# A minibinder against a Roizmanbacteria thioredoxin-like protein

A loop methionine, with its long, flexible, sulfur-bearing side chain, stood out among the leucines, valines and small polar residues of the site. The target was a thioredoxin-like fold domain-containing protein from Candidatus Roizmanbacteria, and the binder was a three-helix minibinder of 71 residues. Every structure and binding outcome here came from computation, not measurement.

Target sequence: MSKLKADNTIHIQFITSVSCPECFQAKKILKEAKVKYPKLMVKEYDVLGLKGLELAVKYGIMANPGIIINDELFSVGRLDRKKLFGKISKLLTMQNKFI

Starting binder: QTYASIIEDFLKVGSKAEVIRLLKAYIREAAVKVRRLRRQFGDKAPDDKEFRQYDSVFKELKSILRKVENN

Computed backbone of the complex, before any changes:
């Protein structure tokens, strides 16, 4: 059986707001994650921007911050560092298993 | 893409009540940002680019909400 996946990049969409303590915390956690896992692609979106609203509609996000990983809603509100790093590690293990 | 077109798309897949709830939440968020910037800059708030942007979003979303509620 040949390859089952062509893309092993982990995509994180981070819906954020200025003046939001939980968003500031999430930004710090995501910076740490990018250092540890170079395969992460993190894109930030202002919650009040057009793309931010589009993502909020698509995923039913009603609170800040919103974190979407590989097209799946991961969290809303305060970001849990341990759960985030665990999810990333699990995804990377799964990707390597199918090469 | 516009705010109106995003909301129109949402009306196709969601209930009217869900769309109104989202719009109200976003209007509240914009109002908080406008109020914060007005507190920060006082009389000079309308000169601030960020204030004008959020004030414009606030007004546009209120207009969309009114249209959705009247249908």
């Amino acid at each position: 059986m040949s390859k089952l996946k062509a893309d092993n990049t982990i995509h994180i969409q981070f819906i954020t707001s200025v003046s939001c303590p939980e968003c500031f915390q999430a930004k710090k956690i995501l910076k740490e994650a990018k250092v540890k896992y170079p395969k992460l692609m993190v894109k930030e979106y202002d919650v009040l921007g057009l793309k931010g609203l589009e993502l909020a509609v698509k995923y039913g996000i009603m609170a800040n911050p919103g974190i979407i990983i590989n097209d799946e809603l991961f969290s809303v509100g305060r970001l849990d560092r341990k759960k985030l790093f665990g999810k990333i590690s699990k995804l990377l293990t799964m990707q390597n298993k199918f090469i | 893409q516009t705010y109106a077109s995003i909301i129109e798309d949402f009306l196709k897949v969601g209930s009217k009540a869900e769309v109104i709830r989202l719009l109200k939440a976003y209007i509240r968020e914009a109002a908080v940002k406008v109020r914060r910037l007005r507190r920060q800059f006082g009389d000079k708030a309308p000169d601030d680019k960020e204030f004008r942007q959020y004030d414009s979003v606030f007004k546009e979303l209120k207009s969309i909400l009114r249209k959705v509620e009247n249908n």

## The binder's helices against the target's leucines

The first candidate combined Y to S at position 26 with E to F at position 29, and predicted binding fell far below that of the starting design. In binder helix 2, Y26 had rested against target V47, L48 and L53, while E29 had touched V47 and L48 and hydrogen-bonded to target S17. The mutant could not be placed reliably on the target, and neither mutation could be blamed alone.

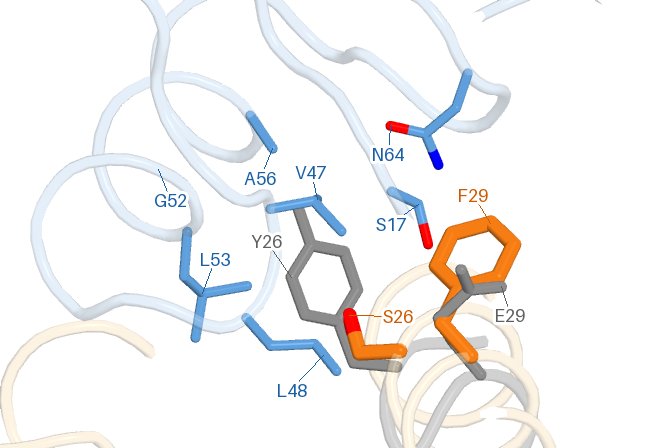
Y to S at position 26 and E to F at position 29, with old side chains gray, new ones orange, and target residues including S17, V47, L48 and L53 blue. Here and below, any dashes link polar atoms that lie close in one sampled model; the discussion ignores those that don't recur across predictions.

With I to W at position 7 and E to F at position 29, the modelled complex appeared far less stable than the start. Binder I7, in helix 1, had only grazed target L53. The two large rings may have been hard to accommodate, but there was no trustworthy bound structure to confirm it.

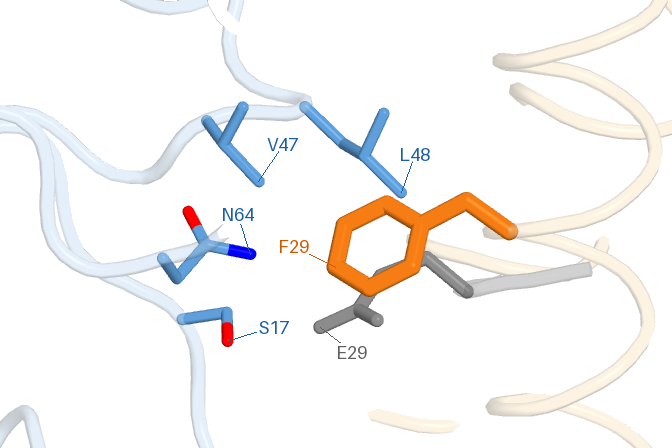
E to F at position 29, with target S17, V47, L48 and N64.

After Y to I at position 3, the binder was predicted to hold the target more loosely than the start did. Y3, in helix 1, had hydrogen-bonded to the backbone of target L48 and covered G49, L50 and L53. Isoleucine, shorter and lacking a hydroxyl, reached only L53, and binder A30 also lost touch with target L48.

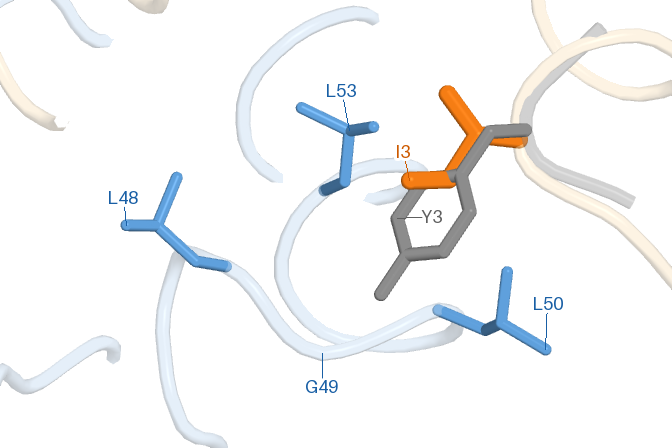
Y to I at position 3, with target L48, G49, L50 and L53.

Y to Q at position 3 was computed to be strongly unfavorable relative to the start. Glutamine could in principle form hydrogen bonds, but it offered no broad ring to lay against the target's leucines. That explanation stayed tentative, since no dependable binding mode emerged.

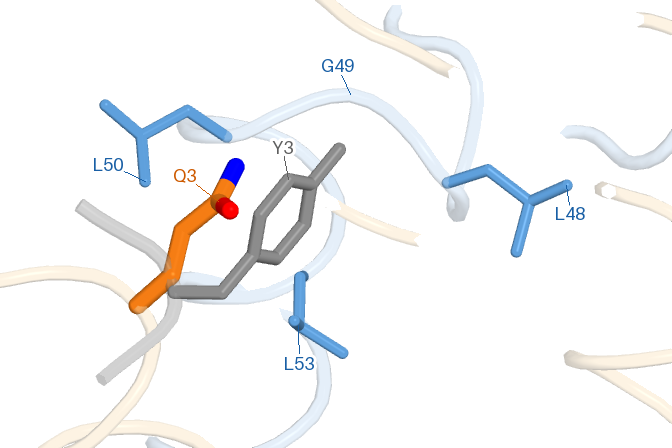
Y to Q at position 3, with target L48, G49, L50 and L53.

The next mutation was Y to F at position 26, and the predicted hold was tighter than at the start. The ring's contacts moved from target V47, L48 and L53 to L53, A56 and V57, and binder L61 in helix 3 now met L53. Removing the hydroxyl probably let the ring settle against the nonpolar face of the target helix. This candidate became the best design so far.

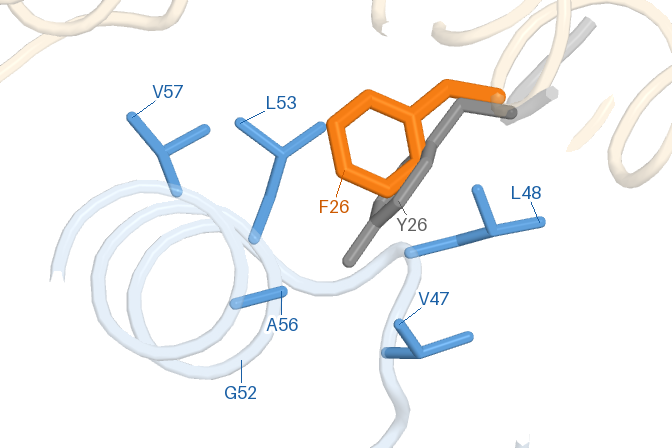
Y to F at position 26, with target V47, L48, L53, A56 and V57.

F to M at position 26 with L to A at position 61 sent predicted binding sharply down from the best design so far. Methionine touched target L48 and L53 but not A56 or V57, and alanine made no lasting contact. Binder E29 gained a hydrogen bond to target S19, while binder K33 lost its bond to S17 and binder Y3 left G49. Thinner packing along the target helix was a plausible cause, to which either mutation could have contributed.

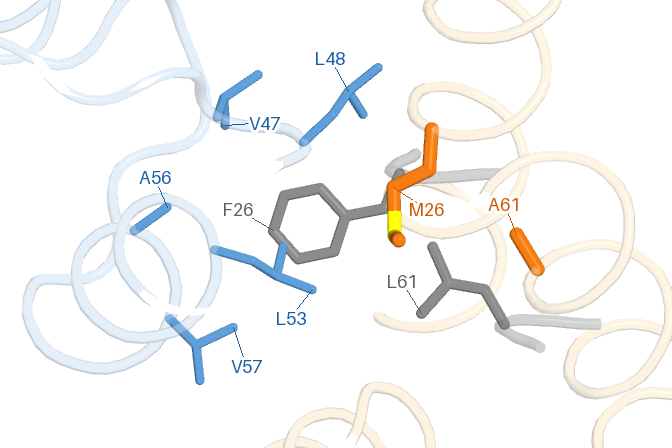
F to M at position 26 and L to A at position 61, with target L48, L53, A56 and V57.

## The binder's N-terminus and helix 1

Carrying Q to K at position 1 and Y to Q at position 3, the predicted complex looked much less stable than the best design so far. Position 1 only brushed the target in either form. Q3 stayed against target L50 and L53 but gave up G49 and the bond to the L48 backbone. Binder F26, K33 and L61 also lost contact with target V57, S17 and L53 respectively, suggesting a wider disturbance.

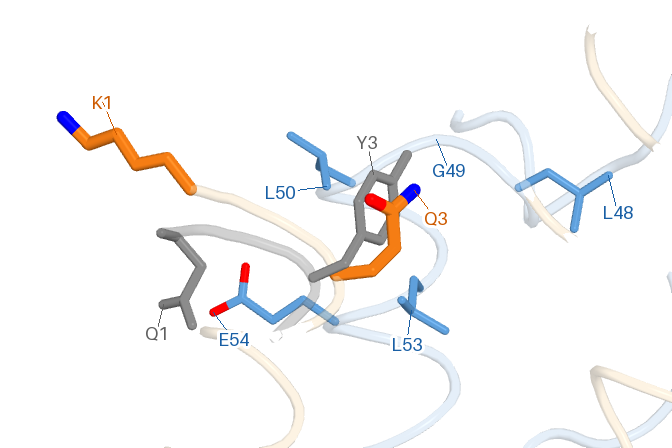
Q to K at position 1 and Y to Q at position 3, with target L48, G49, L50, L53 and E54.

T to W at position 2 was predicted to be highly unfavorable against the best design so far. T2, in the loop before helix 1, had hardly reached target L50, and the mutant had no reliable placement. The contacts did not explain so large a loss.

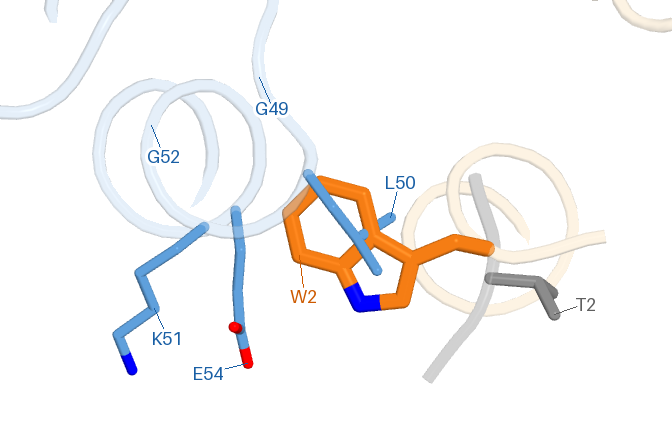
T to W at position 2, overlaid on the earlier design's pose, with target G49, L50, K51 and E54.

With I to H at position 6, the expected hold was far looser than that of the best design so far. I6 had nestled among L50, L53, E54 and V57 on the target helix. A polar ring probably suited this largely greasy surface poorly, although the mutant's position remained uncertain.

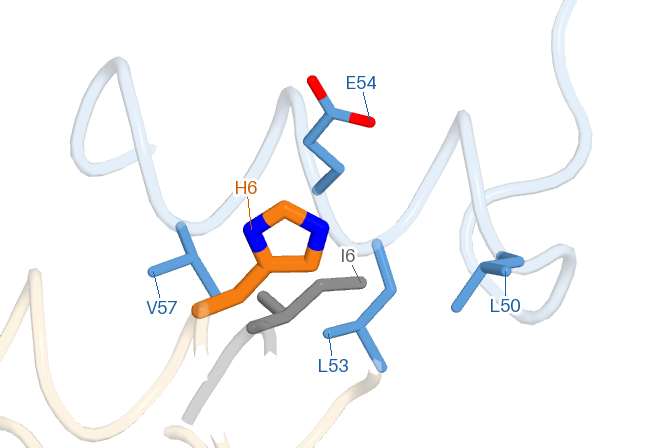
I to H at position 6, with target L50, L53, E54 and V57.

## The target's loops and the neighbouring helix

Y to I at position 3 together with K to E at position 33 raised predicted binding far above the best design so far. I3 again kept only target L53, and binder L61 lost its contact with that residue. In helix 2, K33 had hydrogen-bonded to target S17 and leaned on V18 and L48, whereas E33 bonded to both the backbone and side chain of target S19.

A carboxylate plausibly suited the hydrogen-bond donors of this loop. However, E33 was never tried alone, and the earlier loss with I3 came in a design carrying Y26, so the gain belonged to the pair. Both mutations were carried forward.

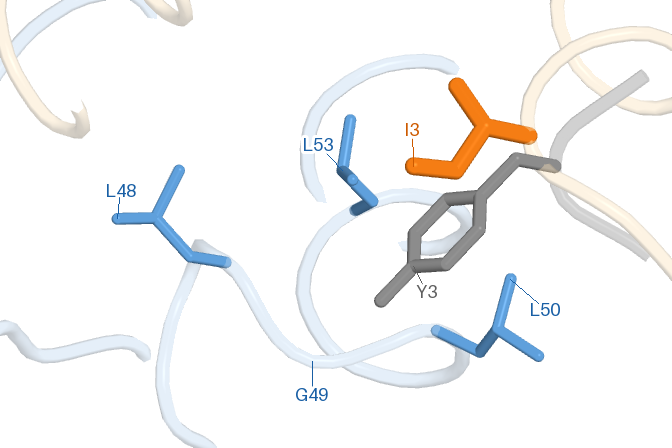
Y to I at position 3, with target L48, G49, L50 and L53.

Carrying R to V at position 21, the modelled complex appeared about as stable as the best design so far. Both side chains lay against target M62 from helix 2, suggesting that this contact did not need the charge. R21 was retained.

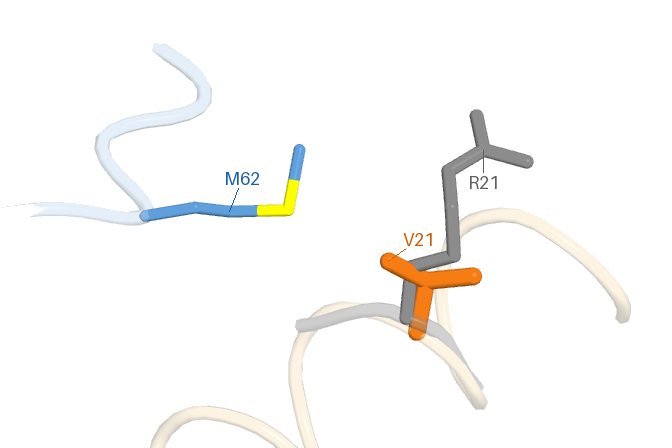
R to V at position 21, with target M62.

After F to W at position 26 and Y to F at position 54, the binder was expected to hold on far more loosely than the best design so far. Tryptophan may have been too large for the place F26 occupied on target L53, A56 and V57. In helix 3, Y54 had touched target L48 and hydrogen-bonded to D46, which a phenylalanine side chain could not do. No convincing complex was obtained, and the two effects could not be separated.

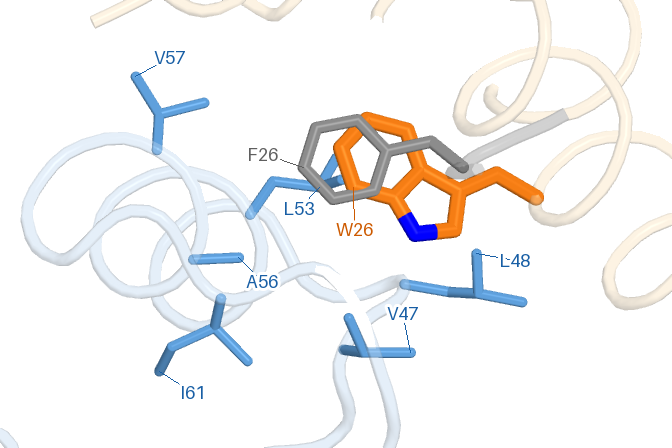
F to W at position 26, with target V47, L53, A56, V57 and I61.

A to F at position 25 was favorable for predicted binding compared with the best design so far. The helix 2 alanine had scarcely reached target M62, whereas phenylalanine spread across V47, M62 and A63. The ring probably buried nonpolar loop surface that a methyl group had left open. This mutation was kept.

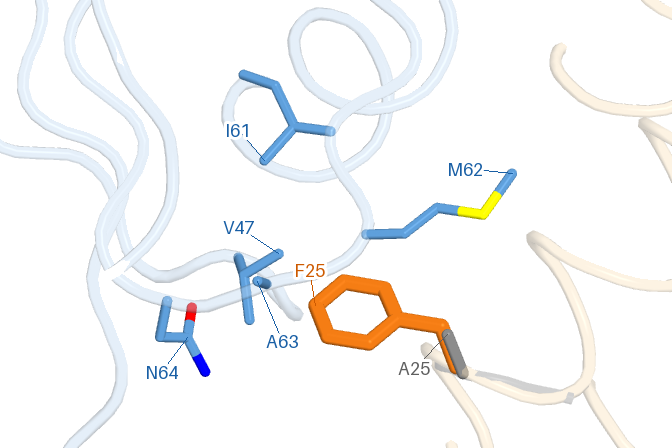
A to F at position 25, with target V47, M62 and A63.

The following candidate paired E to F at position 33 with R to W at position 36, and its computed hold was much looser than that of the best design so far. Both original helix 2 residues had hydrogen-bonded to target S19. F33 instead lay on target V18 and W36 on S19, while binder Y54 added packing against target D46. The new packing apparently could not replace the polar bonds.

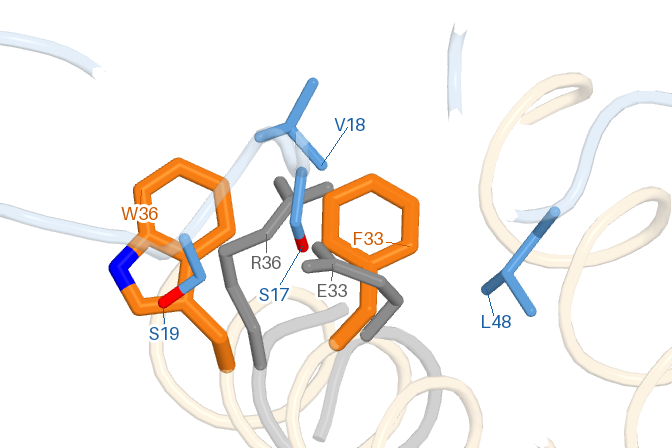
E to F at position 33 and R to W at position 36, with target S17, V18, S19 and L48.

## The surface around target V47 and L53

F to Y at position 26 brought predicted binding down from the best design so far. Tyrosine kept the ring's contacts with target V47, L53, A56 and V57 and added a hydrogen bond to the I61 backbone. However, binder I6 lost target L53, and binder F25 lost target V47. Accommodating the hydroxyl seemed to cost more than its bond returned, in keeping with the earlier preference for phenylalanine.

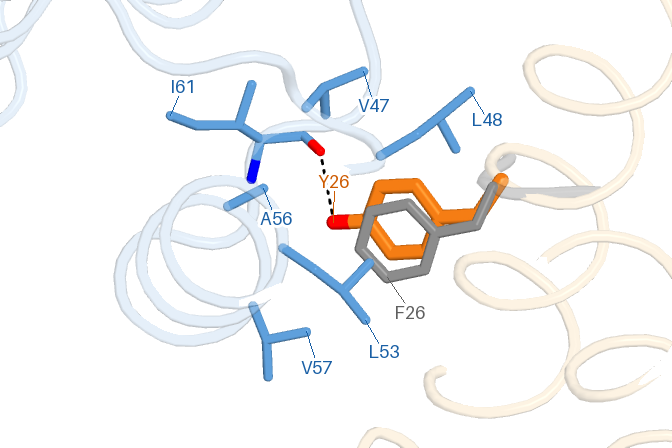
F to Y at position 26, with target V47, L53, A56, V57 and I61.

With E to F at position 29 alone, the predicted complex appeared less stable than the best design so far. Phenylalanine still touched target V47 and L48 but lacked the glutamate's hydrogen bonds to target S17 and N64. Binder F25 also slipped off V47.

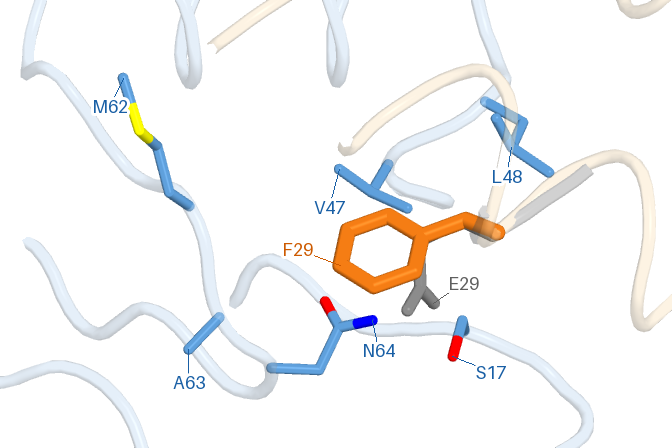
E to F at position 29, with target S17, V47, L48 and N64.

After I to F at position 3 and L to W at position 61, the modelled binder held on far more loosely than the best design so far. F3 reached target G49 and L50 as well as L53, and W61 pressed on L53, which leucine had only skimmed. These added contacts did not account for the drop.

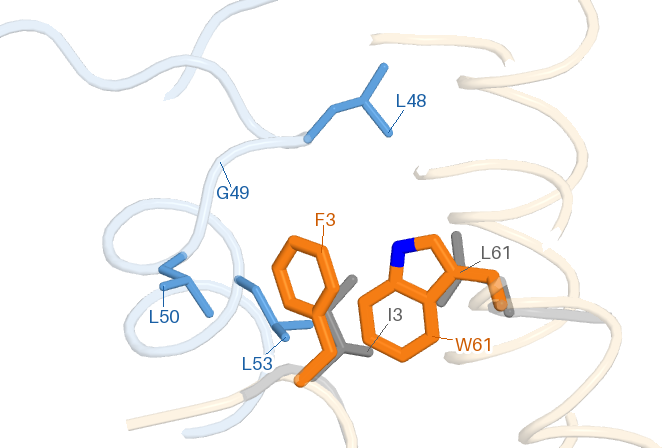
I to F at position 3 and L to W at position 61, with target L48, G49, L50 and L53.

E to L at position 29 was about neutral for predicted binding against the best design so far, and E29 was retained. Like phenylalanine, leucine kept target V47 and L48, gave up the bonds to S17 and N64, and cost binder F25 its V47 contact. Those shared losses therefore could not alone explain the phenylalanine result, and side-chain size or shape probably mattered.

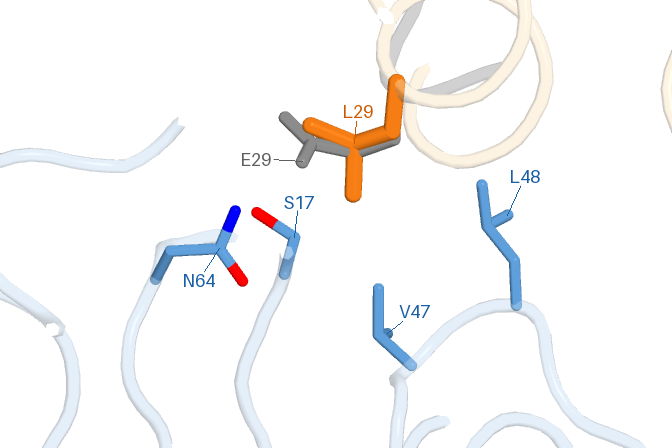
E to L at position 29, with target S17, V47, L48 and N64.

## The whole interface

The best design overall carried Y to I at position 3, A to F at position 25, Y to F at position 26 and K to E at position 33. It had a confidently modelled interface and was predicted to bind far better than the start.

Final binder: QTIASIIEDFLKVGSKAEVIRLLKFFIREAAVEVRRLRRQFGDKAPDDKEFRQYDSVFKELKSILRKVENN

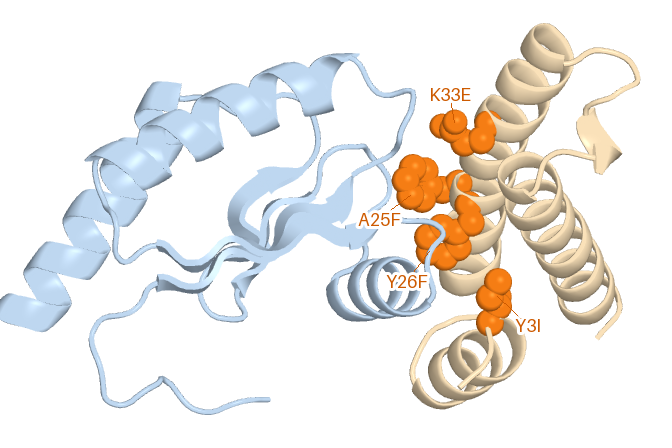
The final complex, with the target pale blue, the binder pale orange, and side chains that differ from the start as orange spheres.

The predictions favored a nonpolar centre, with binder F26 on target V47, L53, A56 and V57, binder F25 reaching the M62 loop, and an aliphatic I6 beside F10 along the target helix. At the edge they favored hydrogen-bonding side chains, with binder E33 and R36 at target S19 and binder Y54 at target D46, although none of these was tested alone. Position 21 accepted arginine or valine, and position 29 glutamate or leucine. Isoleucine at position 3 came out ahead only alongside E33 and F26.

Among single mutations, the predictions argued against tryptophan at binder position 2, glutamine at 3, histidine at 6, tyrosine at 26 and phenylalanine at 29. They also disfavored every pair that shrank or enlarged the side chain at 26, as well as aromatic rings introduced together at 33 and 36 or at 3 and 61.